Designing a nanobody against Yersinia pestis probable soluble cytochrome b562 2

The target is probable soluble cytochrome b562 2 from Yersinia pestis: ASVADDMETIAEHYGKVLKADSTAVIKQDLQAMRVAAVDAQKGIPTKLKSKVEDSPEMKDFRHGMDVLIGEIDGALALADQGKLDEAKQAAQDFKDTRNTYHKKYR

The starting nanobody, numbered sequentially along its chain, is: EVQLVESGGGLVQPGGSLTLSCAASGFPFSTYTMAWYRQAPGKKRELVAFIFSSGRPYYMDSVKGRFTISRDNAKNSVYLQMNSLRAEDTAVYYCAALGTPYGGLSWGQGTLVTVSS

This is the structural model for those sequences.
């Protein structure tokens, strides 16, 4: 999928994460976000198509996806322990990461 | 290769304190969420605390208020300050990196904490 498609998938599932009413549902949506973030990291955002692959901007994009994946995995770790409310709070706290890199490189 | 080396474990009386350290190498440490897990004899490994790359910490209820996780990105290190230790805190403590590019957790070898009178 394109980076644009992956970012839309992340945003869609992020909304569902914040509204989840069970650990099973939140884990499903966090996993969907994780898959899309990993896929996006392999691509080139539209704003960066004129840049060389190892440019500072491409490195920053890939770094941002690594940060987001780690944050998603933190929320998943809480959900794995049955901690729904805590997982939702951790997801609220990575909103800034998601929004920053989406704005920069959409 | 990713390496995580825990240290600081030992024998301590109830109510005592220990500081665990985890030295990391082989990956861009500052990028990843870092976690502490523990495993008591005969039990499953359980999450204790984790800390985002931003430095924002999260704690399980069983340790909240007693343990403090922190990180030093310049030293590629994560710490667990354990205060008011109880017998149920006895476990092997493992440092972990979350969000590795290939979908897995990376683990250290562990450091034993024994809380006994």
């Amino acid at each position: 999928a394109s980076v644009a498609d992956d970012m839309e998938t992340i945003a869609e599932h992020y909304g569902k994460v914040l509204k989840a009413d069970s650990t099973a549902v939140i884990k499903q949506d966090l996993q969907a976000m994780r898959v899309a973030a990993v896929d996006a990291q392999k691509g080139i955002p539209t704003k960066l198509k004129s840049k060389v692959e190892d440019s500072p901007e491409m490195k920053d994009f890939r770094h941002g996806m690594d940060v987001l994946i780690g944050e998603i995995d933190g929320a998943l770790a809480l959900a794995d322990q049955g901690k729904l409310d805590e997982a939702k709070q951790a997801a609220q706290d990575f909103k800034d990461t998601r929004n920053t890199y989406h704005k920069k490189y959409r | 290769e990713v390496q995580l080396v825990e240290s600081g474990g030992g024998l301590v009386q109830p109510g005592g304190s220990l500081t665990l350290s985890c030295a990391a190498s082989g990956f861009p440490f500052s990028t990843y969420t870092m976690a502490w897990y523990r495993q008591a004899p005969g039990k499953k490994r359980e999450l204790v605390a984790f800390i985002f790359s931003s430095g924002r910490p999260y704690y399980m209820d069983s340790v909240k208020g007693r343990f403090t996780i922190s990180r030093d990105n310049a030293k590629n290190s994560v710490y667990l300050q354990m205060n008011s230790l109880r017998a149920e805190d006895t476990a092997v403590y493992y440092c972990a990196a979350l969000g590795t590019p290939y979908g897995g957790l990376s683990w250290g070898q562990g450091t034993l904490v024994t809380v006994s009178s």

All structures and binding outcomes here are predictions, with no experimental measurements behind them.

Q: What is your best estimate: does Tyr32His/Tyr58Phe/Gly103Pro strengthen, weaken or preserve the starting nanobody's binding?

A: Strengthens, by this estimate, and the variant becomes the baseline for the next step. In CDR1, His32 packs against target Asp66, which tyrosine only grazes. In CDR2, Phe58 stays against target Ala90 but, lacking a hydroxyl, loses the hydrogen bond to target Asp93, which binder Phe52 now contacts. Pro103 in CDR3 has no steady partner. Closer packing may explain the gain, though no single replacement can take the credit.

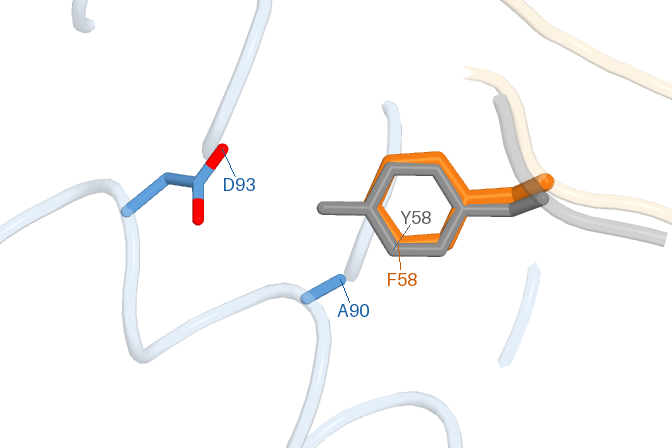
Tyr58Phe beside target Ala90 and Asp93, with the old side chain gray, the new one orange and target residues blue. The close-ups each come from a single predicted structure, whose polar contacts are dashed; the text counts only contacts that most of the models share.

Q: For the Ser53Ala/Tyr102Glu variant, what is the direction of any change in binding?

A: Slightly upward: predicted binding improves a little, and both replacements join the baseline. Ala53 in CDR2 rests against target Val67, a nonpolar side chain that serine hardly reaches. In CDR3, Glu102 and Pro101 gain backbone hydrogen bonds to target Arg34. Either change could account for the small benefit.

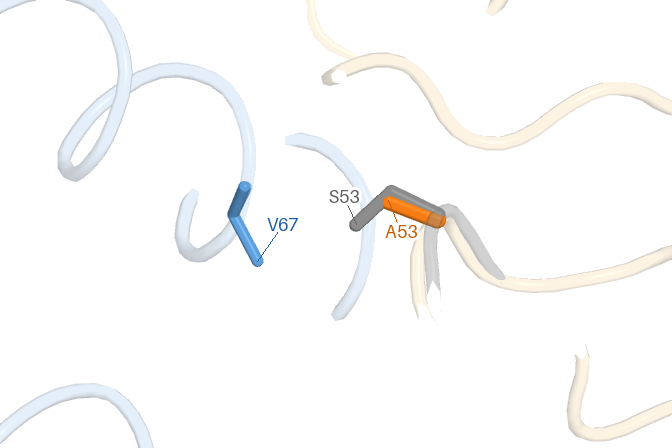
Ser53Ala beside target Val67.

Q: If the baseline acquires Pro28Arg/Pro103Asp, which way does binding move?

A: Probably nowhere; the prediction stays flat, and the baseline stands. Arg28 in CDR1 reaches target His63 and hydrogen bonds to it, while Asp103 finds no lasting partner. Binder Thr100 and Pro101 lose their backbone bonds to target Arg34, and framework Asp61 loses its salt bridge to target Lys83, perhaps cancelling the gain.

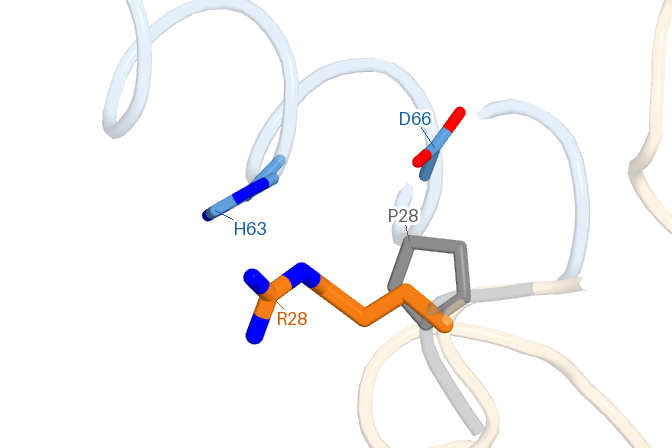
Pro28Arg with target His63 and Asp66.

Q: Would you estimate that Pro101Ile/Pro103Trp strengthens, weakens or preserves binding?

A: Preserves it, by this estimate, so neither CDR3 replacement is kept. Ile101 makes the same backbone bond to target Arg34 as proline. The bulky Trp103 reaches target Val35, and binder Glu102 meets target Val38. Against this added packing, the binder loses polar links from Thr31, Asp61 and Thr100.

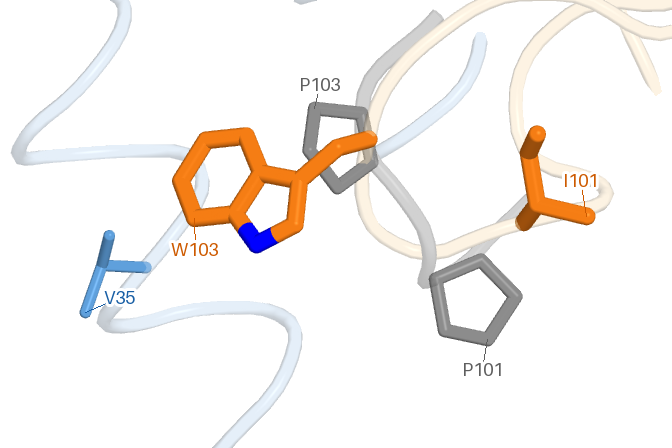
Pro101Ile/Pro103Trp near target Val35, with the old binder laid onto the new pose.

Q: For Thr31Asn/Leu98His, in which direction does binding change, if any?

A: No directional change is predicted, and the baseline stays. The amide of Asn31 in CDR1 hydrogen bonds to both target His63 and Asp66, but gives up threonine's contact with target Val67. His98 in CDR3 lies against target Asp73 as leucine does, while framework Met60 leaves target Gln81. Trading packing for a hydrogen bond appears to bring nothing here.

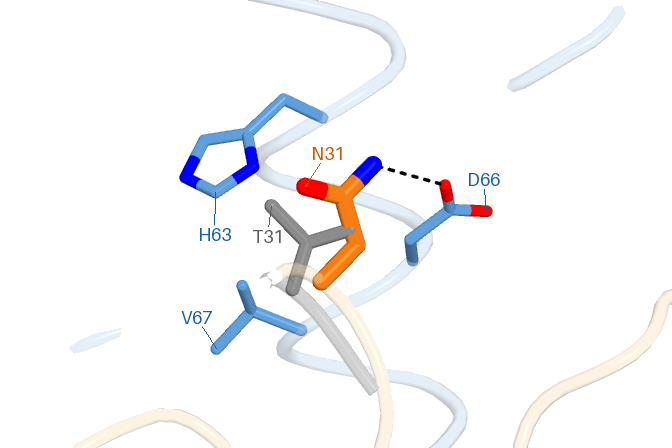
Thr31Asn with target His63, Asp66 and Val67.

Q: Suppose the baseline acquires Thr31Val/Thr100Gly. Where does binding go?

A: Most likely nowhere; computed binding is level, and the pair is set aside. Val31 covers target His63, Asp66 and Val67 without threonine's hydrogen bond. Gly100 keeps the bond to target Arg34, which needs only the backbone, and binder Gly99 gains a similar bond as Pro101 loses one. Binder His32 also leaves target Asp66, and the salt bridge to target Lys83 disappears.

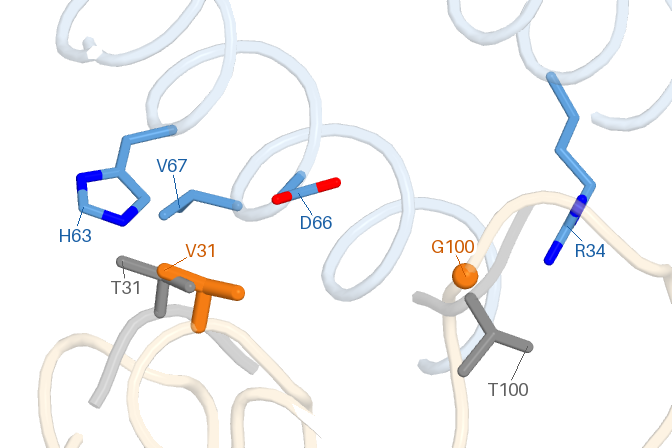
Thr31Val/Thr100Gly with target Arg34, His63, Asp66 and Val67.

Q: By your estimate, does Phe52Lys/Gly99Lys strengthen, weaken or preserve binding?

A: Weakens it greatly, by this estimate, and the baseline is retained. In the baseline, Phe52 lies across target Glu71 and Asp93, and the Gly99 backbone bonds to target Asp73. Lysines might seem suited to these acidic partners, yet the variant cannot be placed reliably on the target. A long side chain may not fit at position 99, but there are no contacts to confirm this.

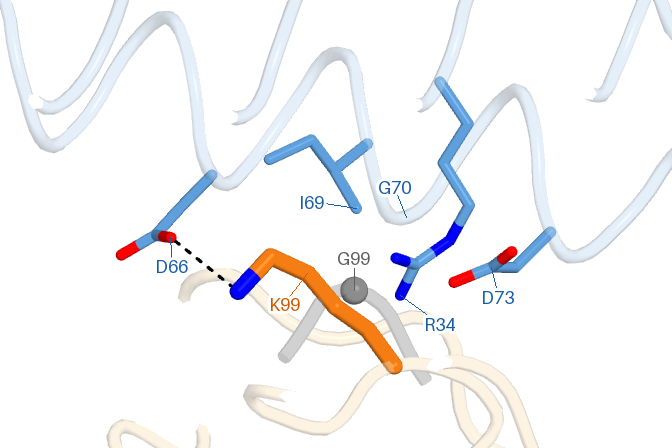
Gly99Lys with target Arg34, Asp66, Ile69, Gly70 and Asp73.

Q: For the Thr33Asn/Arg56Asn variant, what is the direction of any change?

A: Sharply downward: predicted binding deteriorates, and both replacements are dropped. Thr33 in CDR1 sits on target Gly70 and hydrogen bonds to its backbone, while Arg56 in CDR2 forms a salt bridge with target Asp93. Asparagine has neither threonine's shape nor arginine's charge and reach. The variant has no dependable pose, and either loss could be responsible.

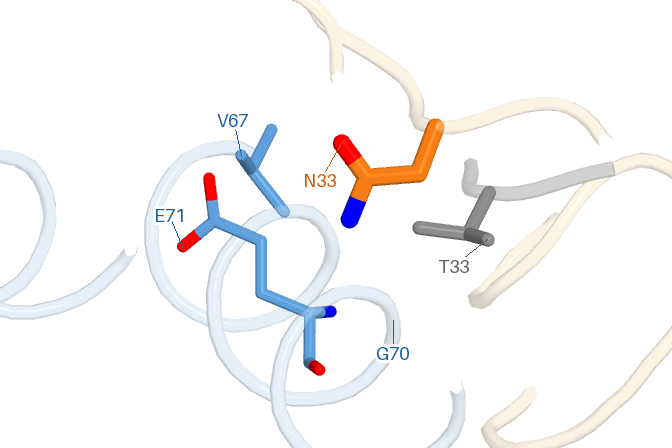
Thr33Asn with target Val67, Gly70 and Glu71.

Q: If Phe52His/Ser54Lys enters the baseline, which way does binding move?

A: Probably nowhere; modelled binding stays flat, so the baseline is unchanged. His52 keeps a ring against target Glu71 and Asp93 and adds a hydrogen bond to the former. Lys54, also in CDR2, forms a salt bridge with target Asp96. The pose shifts, however, drawing binder Thr31 and His32 toward target His63 at the expense of contacts with target Asp66 and Val67, which may offset the new bonds.

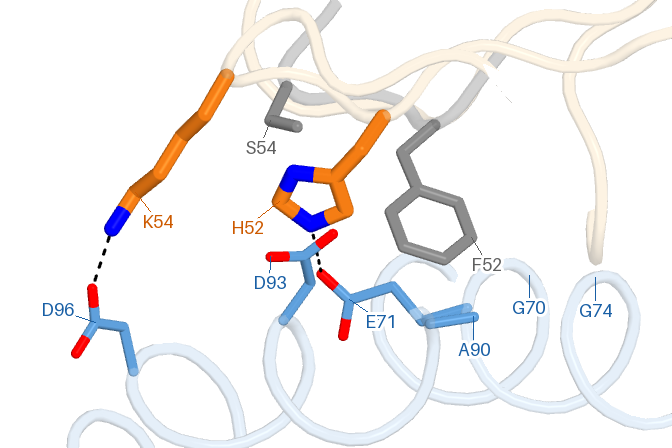
Phe52His/Ser54Lys with target residues including Glu71, Asp93 and Asp96.

Q: What is your estimate for Arg56Tyr/Thr100Ile: stronger, weaker or preserved binding?

A: Much weaker, by this estimate, and neither replacement is adopted. Tyrosine cannot reproduce the salt bridge from Arg56 to target Asp93, whereas isoleucine could in principle keep the backbone bond from position 100 to target Arg34. That casts suspicion on the lost arginine, although no trustworthy pose is available to check.

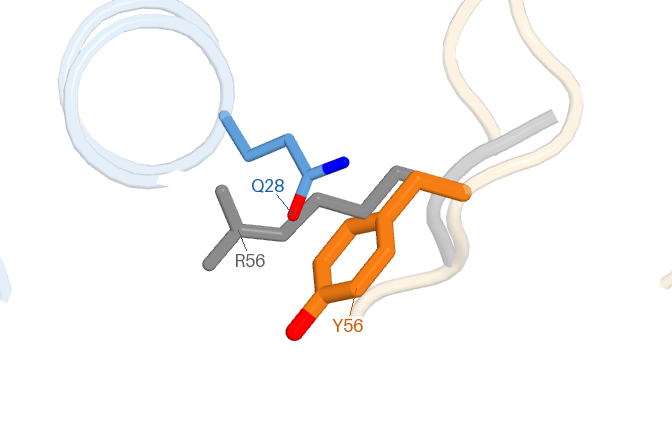
Arg56Tyr with target Gln28, the old binder laid onto the new pose.

Q: For Pro28Ile/His32Tyr/Pro103Gly, which direction does any change in binding take?

A: No directional change is computed, and the baseline holds. Ile28 meets target His63, the larger Tyr32 ring spans target His63, Asp66 and Val67, and the Gly103 backbone bonds to target Arg34 and Asp66. The binder also shifts, and Thr33 loses its hydrogen bond to target Gly70, as does Thr31 to target Asp66. The new contacts seem merely to substitute for old ones.

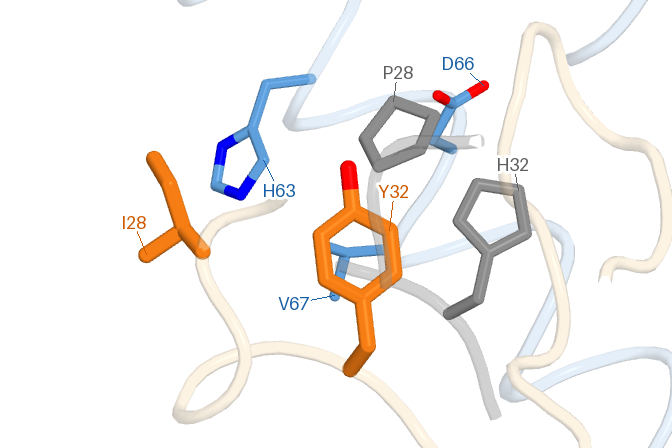
Pro28Ile/His32Tyr with target His63, Asp66 and Val67.

Q: Imagine the baseline acquires Phe58Tyr/Pro103Gly. Which way does binding move?

A: Downward, most likely, though the prediction is uncertain; the baseline remains. Tyr58 regains its hydrogen bond to target Asp93, while binder Phe52 moves from that residue to target Phe94. Gly103, like proline, only brushes target Arg34. Binder Pro101 loses its backbone bond and Asp61 its salt bridge. The hydroxyl may disturb neighbouring packing, but this step does not isolate it.

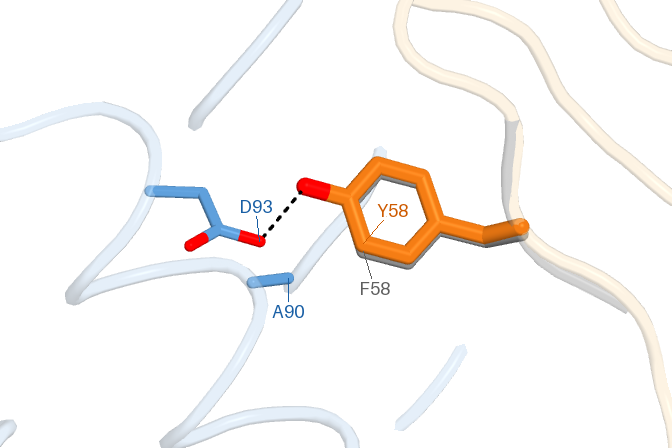
Phe58Tyr beside target Ala90 and Asp93.

Q: Do you estimate that Thr31Val/Thr100Phe strengthens, weakens or preserves binding?

A: Strengthens, by this estimate, and both replacements enter the baseline. Val31 trades threonine's hydrogen bond to target Asp66 for packing across target His63, Asp66 and Val67, plus a bond between its backbone and that of Val67. Phe100 keeps the backbone bond to target Arg34. Since Val31 brings no gain alongside Gly100, the residue at 100 appears to matter, though its contacts do not show why.

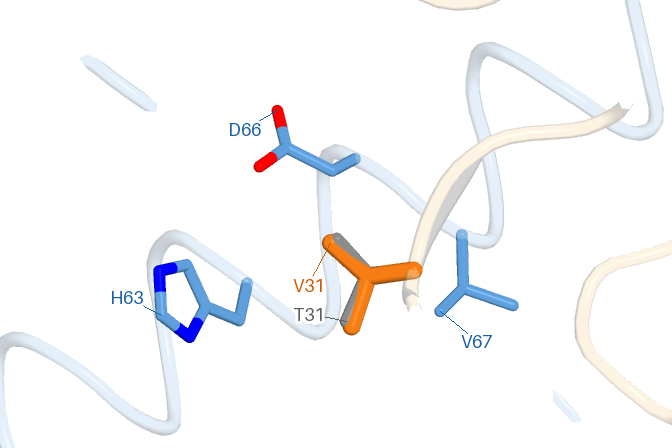
Thr31Val with target His63, Asp66 and Val67.

Q: For the Phe52Arg/Arg56Thr/Phe58Ile variant, what is the direction of any change?

A: Downward: predicted binding deteriorates, and the baseline is kept. Arg52 takes over the salt bridge to target Asp93 and bonds to the backbone of target Ala90. Thr56 has no stable contact, and Ile58 lies against target Leu78 instead of Ala90. Binder Val31 loses its backbone bond and Asp61 its salt bridge. Relocating the positive charge apparently cannot make up for Arg56 and its aromatic neighbours.

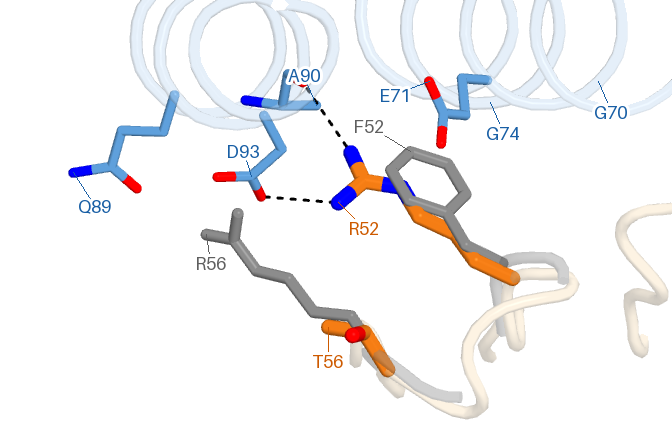
Phe52Arg/Arg56Thr with target residues including Glu71, Ala90 and Asp93.

The best design overall, predicted to bind far better than the start, carries Thr31Val/Tyr32His/Ser53Ala/Tyr58Phe/Thr100Phe/Tyr102Glu/Gly103Pro: EVQLVESGGGLVQPGGSLTLSCAASGFPFSVHTMAWYRQAPGKKRELVAFIFASGRPFYMDSVKGRFTISRDNAKNSVYLQMNSLRAEDTAVYYCAALGFPEPGLSWGQGTLVTVSS

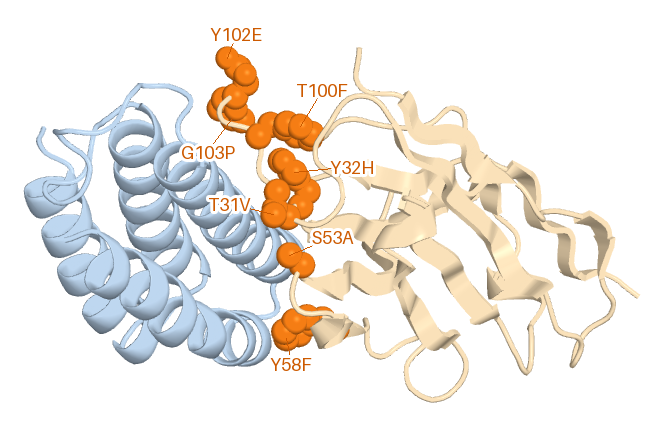
The whole final complex, with the target pale blue, the binder pale orange and side chains that differ from the start as orange spheres.

The predictions favor a binder that packs closely along the target's helices. In CDR1, that means Val31 and His32 at the patch formed by target His63, Asp66 and Val67, and a small hydrogen-bonding Thr33 at target Gly70. In CDR2, they favor a ring at 52, a small nonpolar residue at 53, probably phenylalanine at 58, and arginine at 56 facing target Asp93. CDR3 bonds through its backbone to target Arg34 and Asp73, with glycine at 99 and, alongside Val31, phenylalanine at 100. Binder Leu47, Phe50, Met60 and Asp61 extend the interface toward target Lys83 but remain untested.

The predictions argue against replacing Arg56, since every variant lacking it fares worse, although always with other replacements present. They also disfavor lysines at 52 and 99 together, and show no benefit from new contacts that shift the pose and undo existing ones.